Interviewer: How can a helical minibinder grip a site that mixes exposed strand backbone, nonpolar side chains and charges? The target is septation protein SpoVG from Pelotomaculum.

Target sequence: MKNHRLDQRVNPDSIEVKTEVDRKLSLDPSYIVRYQLFEDGSFIGDGVVQYHREASHNDIAIPGWIKKTDGSPLPEEILKNIKREIAQAAIQYINQRRQPEK

Starting binder: MSRKEIKKKLLEIAKEYGEDNVEEFDPVLDILVEGVLNGKDVLAIWKEVKKLYPKDSPEFYKARLFMIAVYERFVKFVNQ

Computed backbone of the complex, before any changes:
């Protein structure tokens, strides 16, 4: 019935995740991923987590002191996204080190 | 910083990172205190911490992450 046109100023409640695998501290199968979290460009926290290449040993936990800018806790859906971004960074790092023979 | 001040701050950091079970890592915290007092870097501290756990066990990797996370937060605190 009506066209869906989003206003370009819609700001979803999402958290930007910046990640970096620490090359010095990462030793297969344990990969140390540094993360920084931003809400609408404002830094809200950082830390380190481990991605273990074997899935049964991955304990990615985001500390509870990291809050949204309004002081509320991070929603569960956002935490799942942060953990996914961290895992993807580790997987990408692992795959790059396993370059195919050319 | 004194030994007591270092231990207090490391414990504060650990509680923020840890679950309710900070006591699980008491031996790691003791090694961290001594390592920091003696100016050891994180890899030197890990050489001592890893001796507490069976190699490649789940607790081995959990302790490793705990040690790295607490050490780095502490170093940031000291340097700021």
């Amino acid at each position: 019935m009506k066209n869906h046109r989003l206003d370009q100023r819609v700001n979803p409640d999402s958290i930007e995740v910046k990640t970096e695998v620490d090359r010095k501290l990462s030793l297969d199968p344990s990969y140390i991923v540094r993360y920084q979290l931003f809400e609408d460009g404002s830094f809200i926290g950082d830390g380190v987590v481990q991605y273990h290449r074997e899935a049964s040993h991955n304990d990615i936990a985001i500390p509870g002191w990291i809050k949204k800018t309004d002081g509320s806790p991070l929603p569960e859906e956002i935490l799942k996204n942060i953990k996914r971004e961290i895992a993807q960074a580790a997987i990408q790092y692992i795959n790059q080190r396993r370059q195919p023979e050319k | 910083m004194s030994r007591k001040e270092i231990k207090k701050k490391l414990l504060e950091i650990a509680k923020e990172y840890g679950e309710d079970n900070v006591e699980e890592f008491d031996p790691v915290l003791d090694i961290l205190v001594e390592g920091v007092l003696n100016g050891k870097d994180v890899l030197a501290i890990w050489k001592e911490v890893k001796k507490l756990y069976p190699k490649d066990s789940p607790e081995f990797y959990k302790a490793r992450l705990f040690m790295i996370a607490v050490y780095e937060r502490f170093v940031k605190f000291v340097n700021q």

Designer: It needs to cover the nonpolar patches while giving buried polar groups partners. Every structure here is modelled, and every binding effect is a prediction, not a measurement. Each step is compared with the parent sequence, the best design so far, and only improvements carry forward.

Interviewer: Would the Pro58His and Tyr61Thr variant bind less well than the starting sequence?

Designer: Yes, far less well, by prediction. In binder helix 4, Tyr61 rests against target Ser30, Gln50 and His52, while Pro58 makes no lasting contact. Losing the ring may matter, but the variant cannot be placed reliably, so the cause is uncertain.

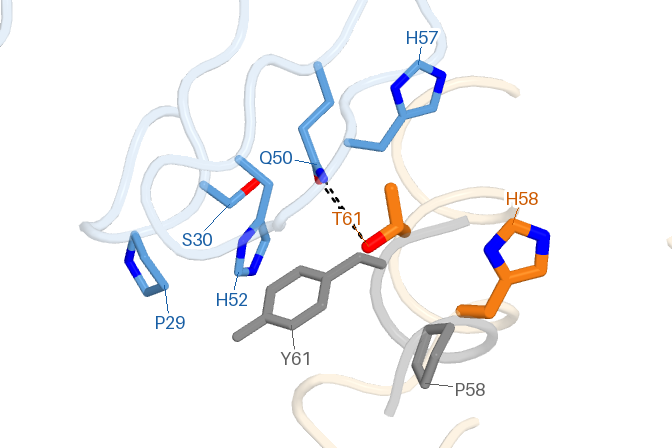
Pro58His and Tyr61Thr near target Ser30, Gln50 and His52, with old side chains gray, new ones orange and target residues blue. Each close-up shows one of several predicted models, with close polar atoms joined by dashes; some don't hold up in repeat predictions, and the text doesn't count them.

Interviewer: Do Leu65Ala and Ala69Met hurt binding?

Designer: No, they are predicted to help, and both stay. Binder position 65 keeps target Gln50 but gives up Val48 and Val49, which Met69 now covers where alanine hardly reached. Moving the bulk one helical turn along may fit these valines better.

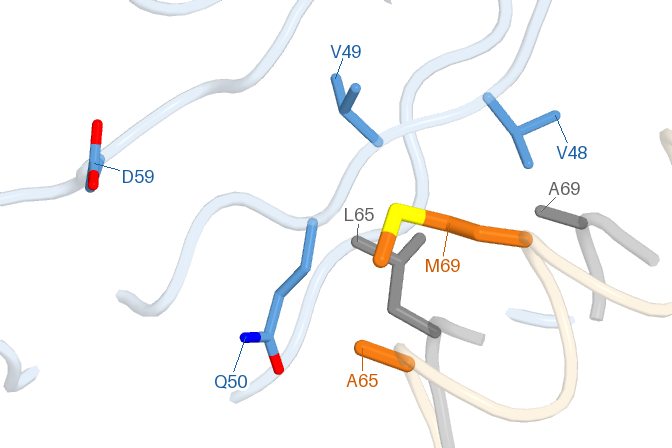
Leu65Ala and Ala69Met beside target Val48, Val49 and Gln50.

Interviewer: What happens to affinity with Glu16Gly and Arg73Glu?

Designer: Predicted affinity rises, and both join the parent sequence. Position 16, in binder helix 1, trades contact with target Trp65 for a backbone-to-backbone hydrogen bond with target Gly64. Position 73 touches that tryptophan either way. Glycine may allow a closer approach, though neither mutation is isolated.

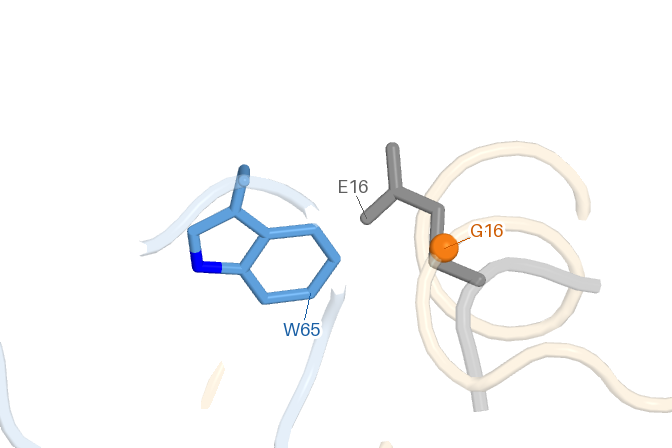
Glu16Gly beside target Trp65.

Interviewer: Would Gly16Asn with Ala65Asn bind less well than the parent sequence?

Designer: Yes, modelled binding weakens. Binder Asn65 adds a hydrogen bond to the target's Gln50 backbone, but Asn16 leans on target Trp65 and loses the bond to Gly64. That loss may outweigh the gain.

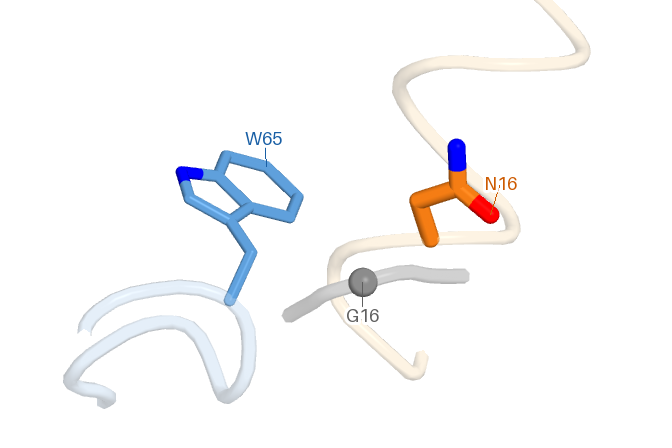
Gly16Asn beside target Trp65.

Interviewer: Do Glu72Ile and Glu73Val hurt binding?

Designer: Yes, they are predicted to. These helix 4 positions still touch target Val48 and Trp65, respectively, but isoleucine cannot keep the salt bridge to target Arg34. Binder Lys76 also loses its bond to the target's Asp46 backbone. Nonpolar contact seems a poor substitute here.

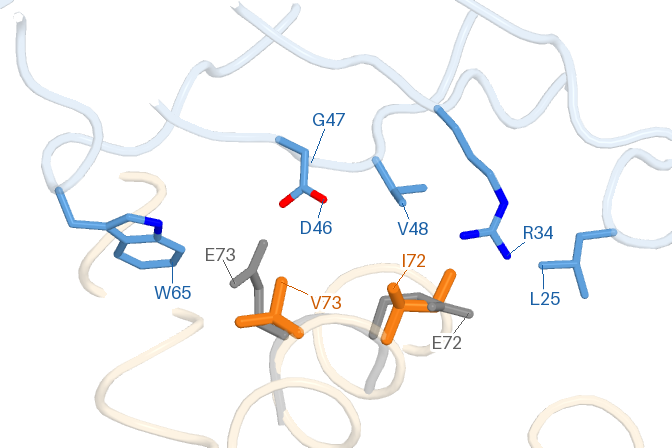
Glu72Ile and Glu73Val with target Arg34, Asp46, Val48 and Trp65.

Interviewer: What happens to affinity when Tyr61Phe and Lys76Arg are introduced?

Designer: Computed affinity falls. Binder Phe61 keeps tyrosine's contacts with target Pro29, Ser30 and His52. Arg76, in helix 4, retains the salt bridge to target Asp46 but lacks lysine's hydrogen bond to its backbone. That loss, or the missing tyrosine hydroxyl, could be responsible.

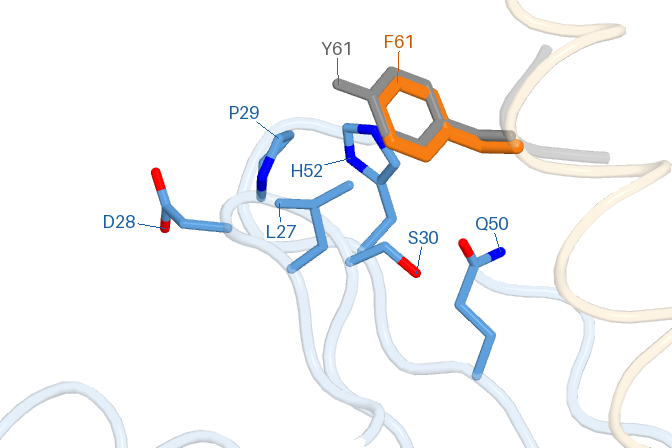
Tyr61Phe among target Pro29, Ser30, Gln50 and His52.

Interviewer: Would the Leu43Ile and Met69Phe variant bind less well?

Designer: Yes, weaker binding is expected. Binder Phe69 leaves the target valines for Pro63 and Trp65. Binder Gly16 loses its hydrogen bond, and Tyr17 loses target Ala61 and Pro63, suggesting that the ring crowds helix 1 off this loop. In helix 3, Ile43 keeps target Lys24 but loses Leu25.

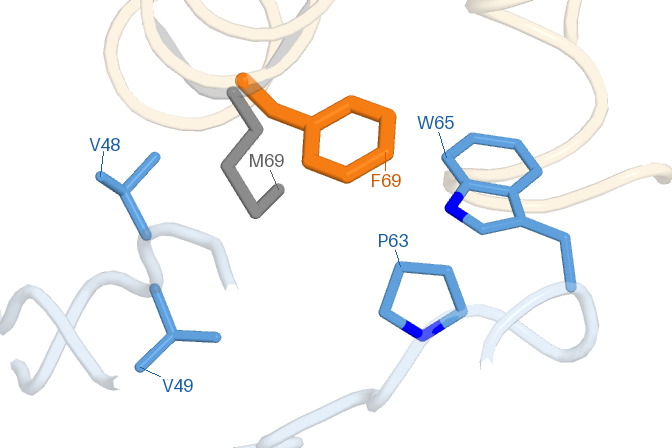
Met69Phe with target Val48, Val49, Pro63 and Trp65.

Interviewer: Do Ile13Arg and Met69Trp hurt binding?

Designer: Yes, the predicted loss is large. In helix 1, Arg13 lies against target Trp65, which isoleucine only grazed. Binder Trp69 keeps target Val48 but exchanges Val49 for Pro63 and Trp65, and binder Gly16 again loses its bond. Crowding is plausible, though the new charge may contribute.

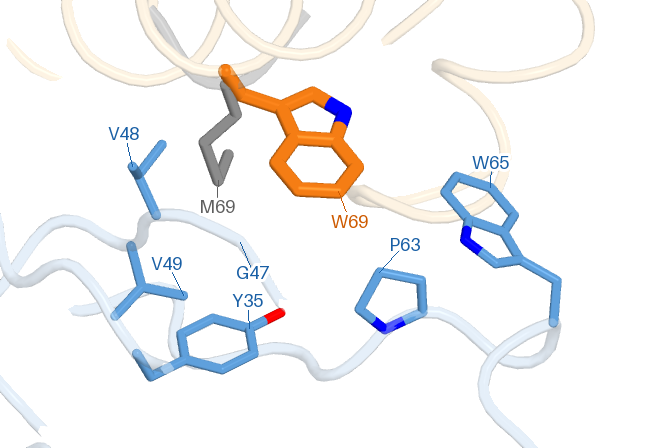
Met69Trp with target Val48, Val49, Pro63 and Trp65.

Interviewer: What happens to affinity with Leu43Ile and Pro58Ser?

Designer: Predicted affinity holds steady, so the parent sequence stays. Binder Ile43 touches target Lys24 and Leu25 as leucine does, and position 58 still has no stable partner. This points toward Met69Phe as the problem in the earlier pairing with Leu43Ile.

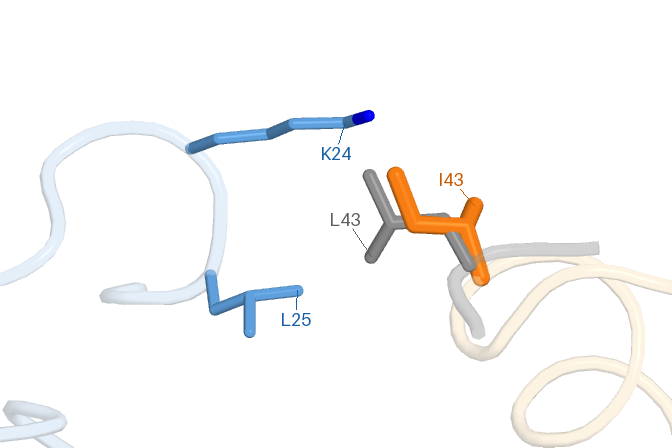
Leu43Ile beside target Lys24 and Leu25.

Interviewer: Would Met67Ser with Glu72Asp bind less well?

Designer: No, it is predicted to bind better, and both carry forward. Binder Asp72 keeps the salt bridge to target Arg34 and contact with Val48, while position 67, also in helix 4, stays off the interface. Binder Tyr61 gains a backbone hydrogen bond to target Gln50, and binder Arg64 bonds to target Ser30. The shorter acid may help seat the helix, but serine could contribute indirectly.

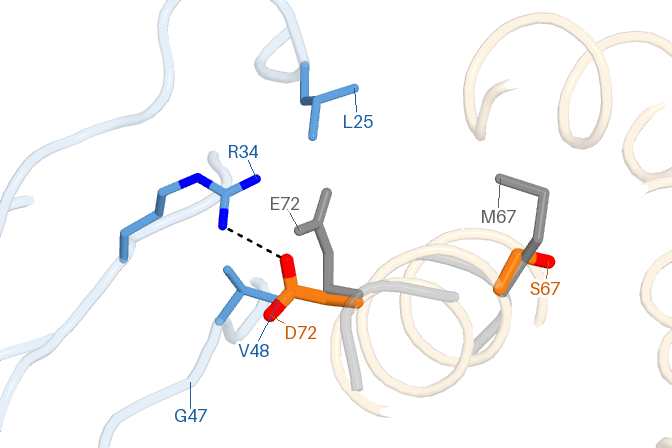
Met67Ser and Glu72Asp with target Leu25, Arg34 and Val48.

Interviewer: Do Ala44Glu and Glu59Ala hurt binding?

Designer: No, modelled binding is essentially unchanged. These positions, in binder helices 3 and 4, have no consistent target contact before or after, which probably explains why moving the charge matters little.

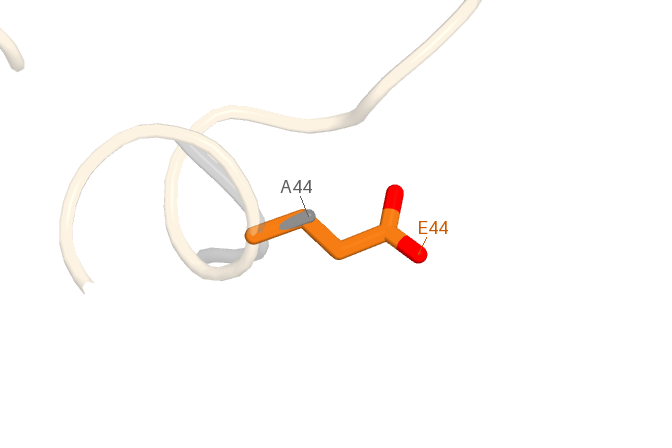
Ala44Glu, with no target residue near enough to draw.

Interviewer: What happens to affinity with Tyr17Leu and Ile68Leu?

Designer: It is predicted to fall. Binder Leu17 keeps target Pro63 and Trp65 but loses Ala61, perhaps because it covers less loop than a ring. In helix 4, Leu68 keeps target Ile32 and adds Leu25, though its different branching could also carry a cost.

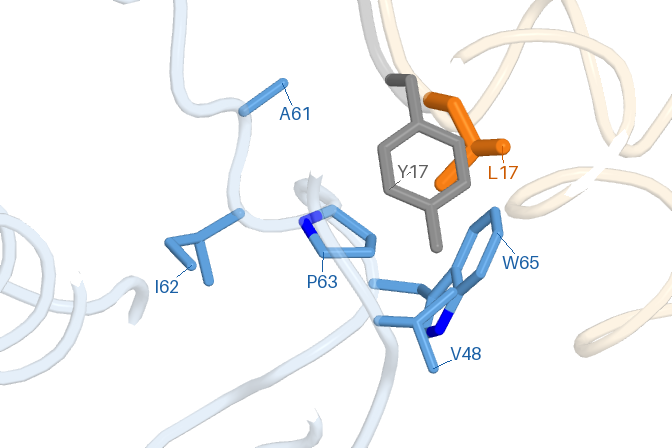
Tyr17Leu beside target Ala61, Pro63 and Trp65.

Interviewer: Would the Tyr61Ile and Arg64Lys variant bind less well?

Designer: Yes, far less well in the prediction. Binder Ile61 keeps target Gln50 and His52 but loses Pro29 and Ser30. Lys64 preserves arginine's hydrogen bonds to target Ser30 and the Leu25 backbone. The missing ring is a plausible cause, and the loss of binder Gly16's bond suggests a wider shift.

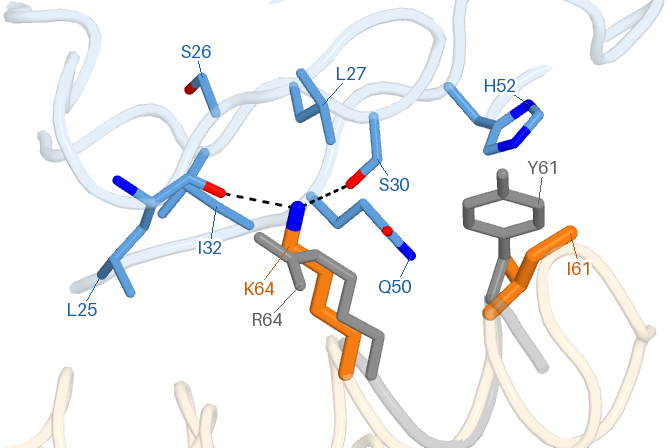
Tyr61Ile and Arg64Lys with target Leu25, Ser30, Ile32, Gln50 and His52.

Interviewer: Do Lys50Arg and Met69Gln hurt binding?

Designer: No, computed binding is about the same. Binder position 50, in helix 3, remains without a regular partner. Gln69 loses target Val49 but still touches Val48 and hydrogen-bonds to its backbone. Glutamine is close to methionine in size, and that bond may offset the lost packing.

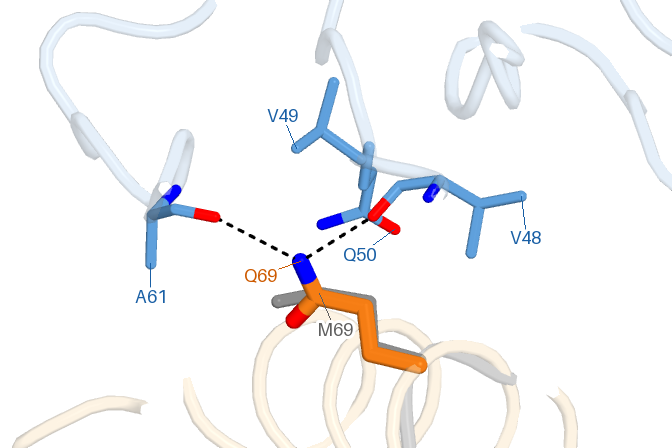
Met69Gln beside target Val48, Val49 and Gln50.

Interviewer: What happens to affinity when Gly16Leu and Met69Leu are introduced?

Designer: Predicted affinity drops sharply. Binder Leu69 still covers both target valines. Leu16 meets target Trp65 but loses the bond to Gly64, and binder Tyr17 loses target Ala61. As with asparagine, a side chain at 16 appears to obstruct the backbone approach, although Leu69 may share the blame.

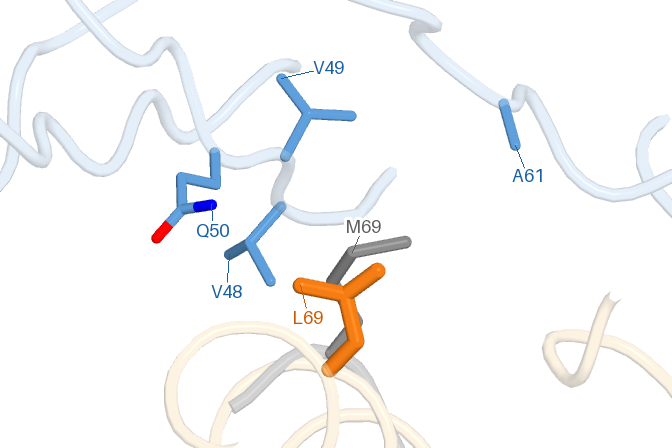
Met69Leu beside target Val48, Val49 and Gln50.

Interviewer: Would Leu43Phe with Glu73Asp bind less well?

Designer: No, it is expected to bind about as well. Binder Phe43 retains target Lys24 and Leu25. Asp73 keeps target Trp65 and avoids glutamate's closeness to the like charge of target Asp46, yet the pair brings no clear gain.

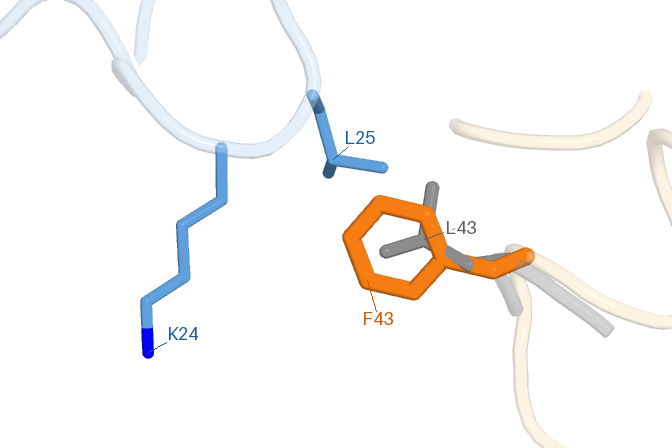
Leu43Phe beside target Lys24 and Leu25.

Interviewer: Do Val42Ile and Met69Arg hurt binding?

Designer: Yes, predicted binding suffers. Position 42, in binder helix 3, touches target Leu25 either way. Arg69 keeps target Val48 but loses Val49, without glutamine's compensating hydrogen bond. An unpaired charge probably suits this nonpolar patch poorly.

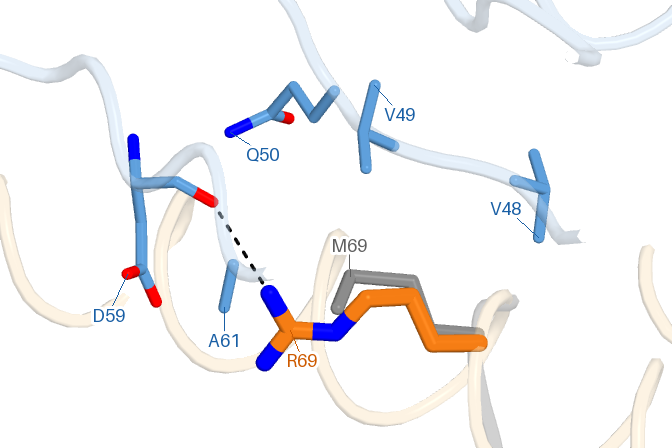
Met69Arg with target Val48, Val49 and Asp59.

Interviewer: Which design comes out best overall?

Designer: The one carrying Glu16Gly, Leu65Ala, Met67Ser, Ala69Met, Glu72Asp and Arg73Glu. It is predicted to bind far better than the start, with a confidently modelled interface.

Final binder: MSRKEIKKKLLEIAKGYGEDNVEEFDPVLDILVEGVLNGKDVLAIWKEVKKLYPKDSPEFYKARAFSIMVYDEFVKFVNQ

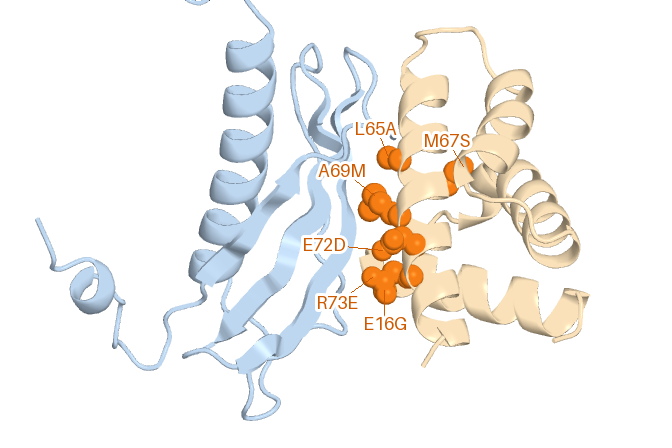
The final complex, with the target pale blue, the binder pale orange and side chains that differ from the start as orange spheres.

Interviewer: So what does this target want from a binder?

Designer: The mutations come in pairs, so individual preferences are inferences. In binder helix 1, the predictions favor glycine at 16 for the backbone bond to target Gly64, and tyrosine at 17 against the surrounding loop.

Along helix 4, they favor tyrosine at 61, a hydrogen-bond donor at 64, and isoleucine at 68 against target Ile32. A small residue at 65 goes with a flexible, uncharged one at 69, methionine or glutamine, at the target's valine patch. Aspartate at 72 and lysine at 76 complement target Arg34 and Asp46. In helix 3, nonpolar residues at 42 and 43 cover target Leu25, with some freedom of shape at 43.

The predictions argue against adding a side chain at binder position 16, removing the rings at 17 or 61, putting an aromatic residue or arginine at 69, or replacing the acids at 72 and 73 with nonpolar residues.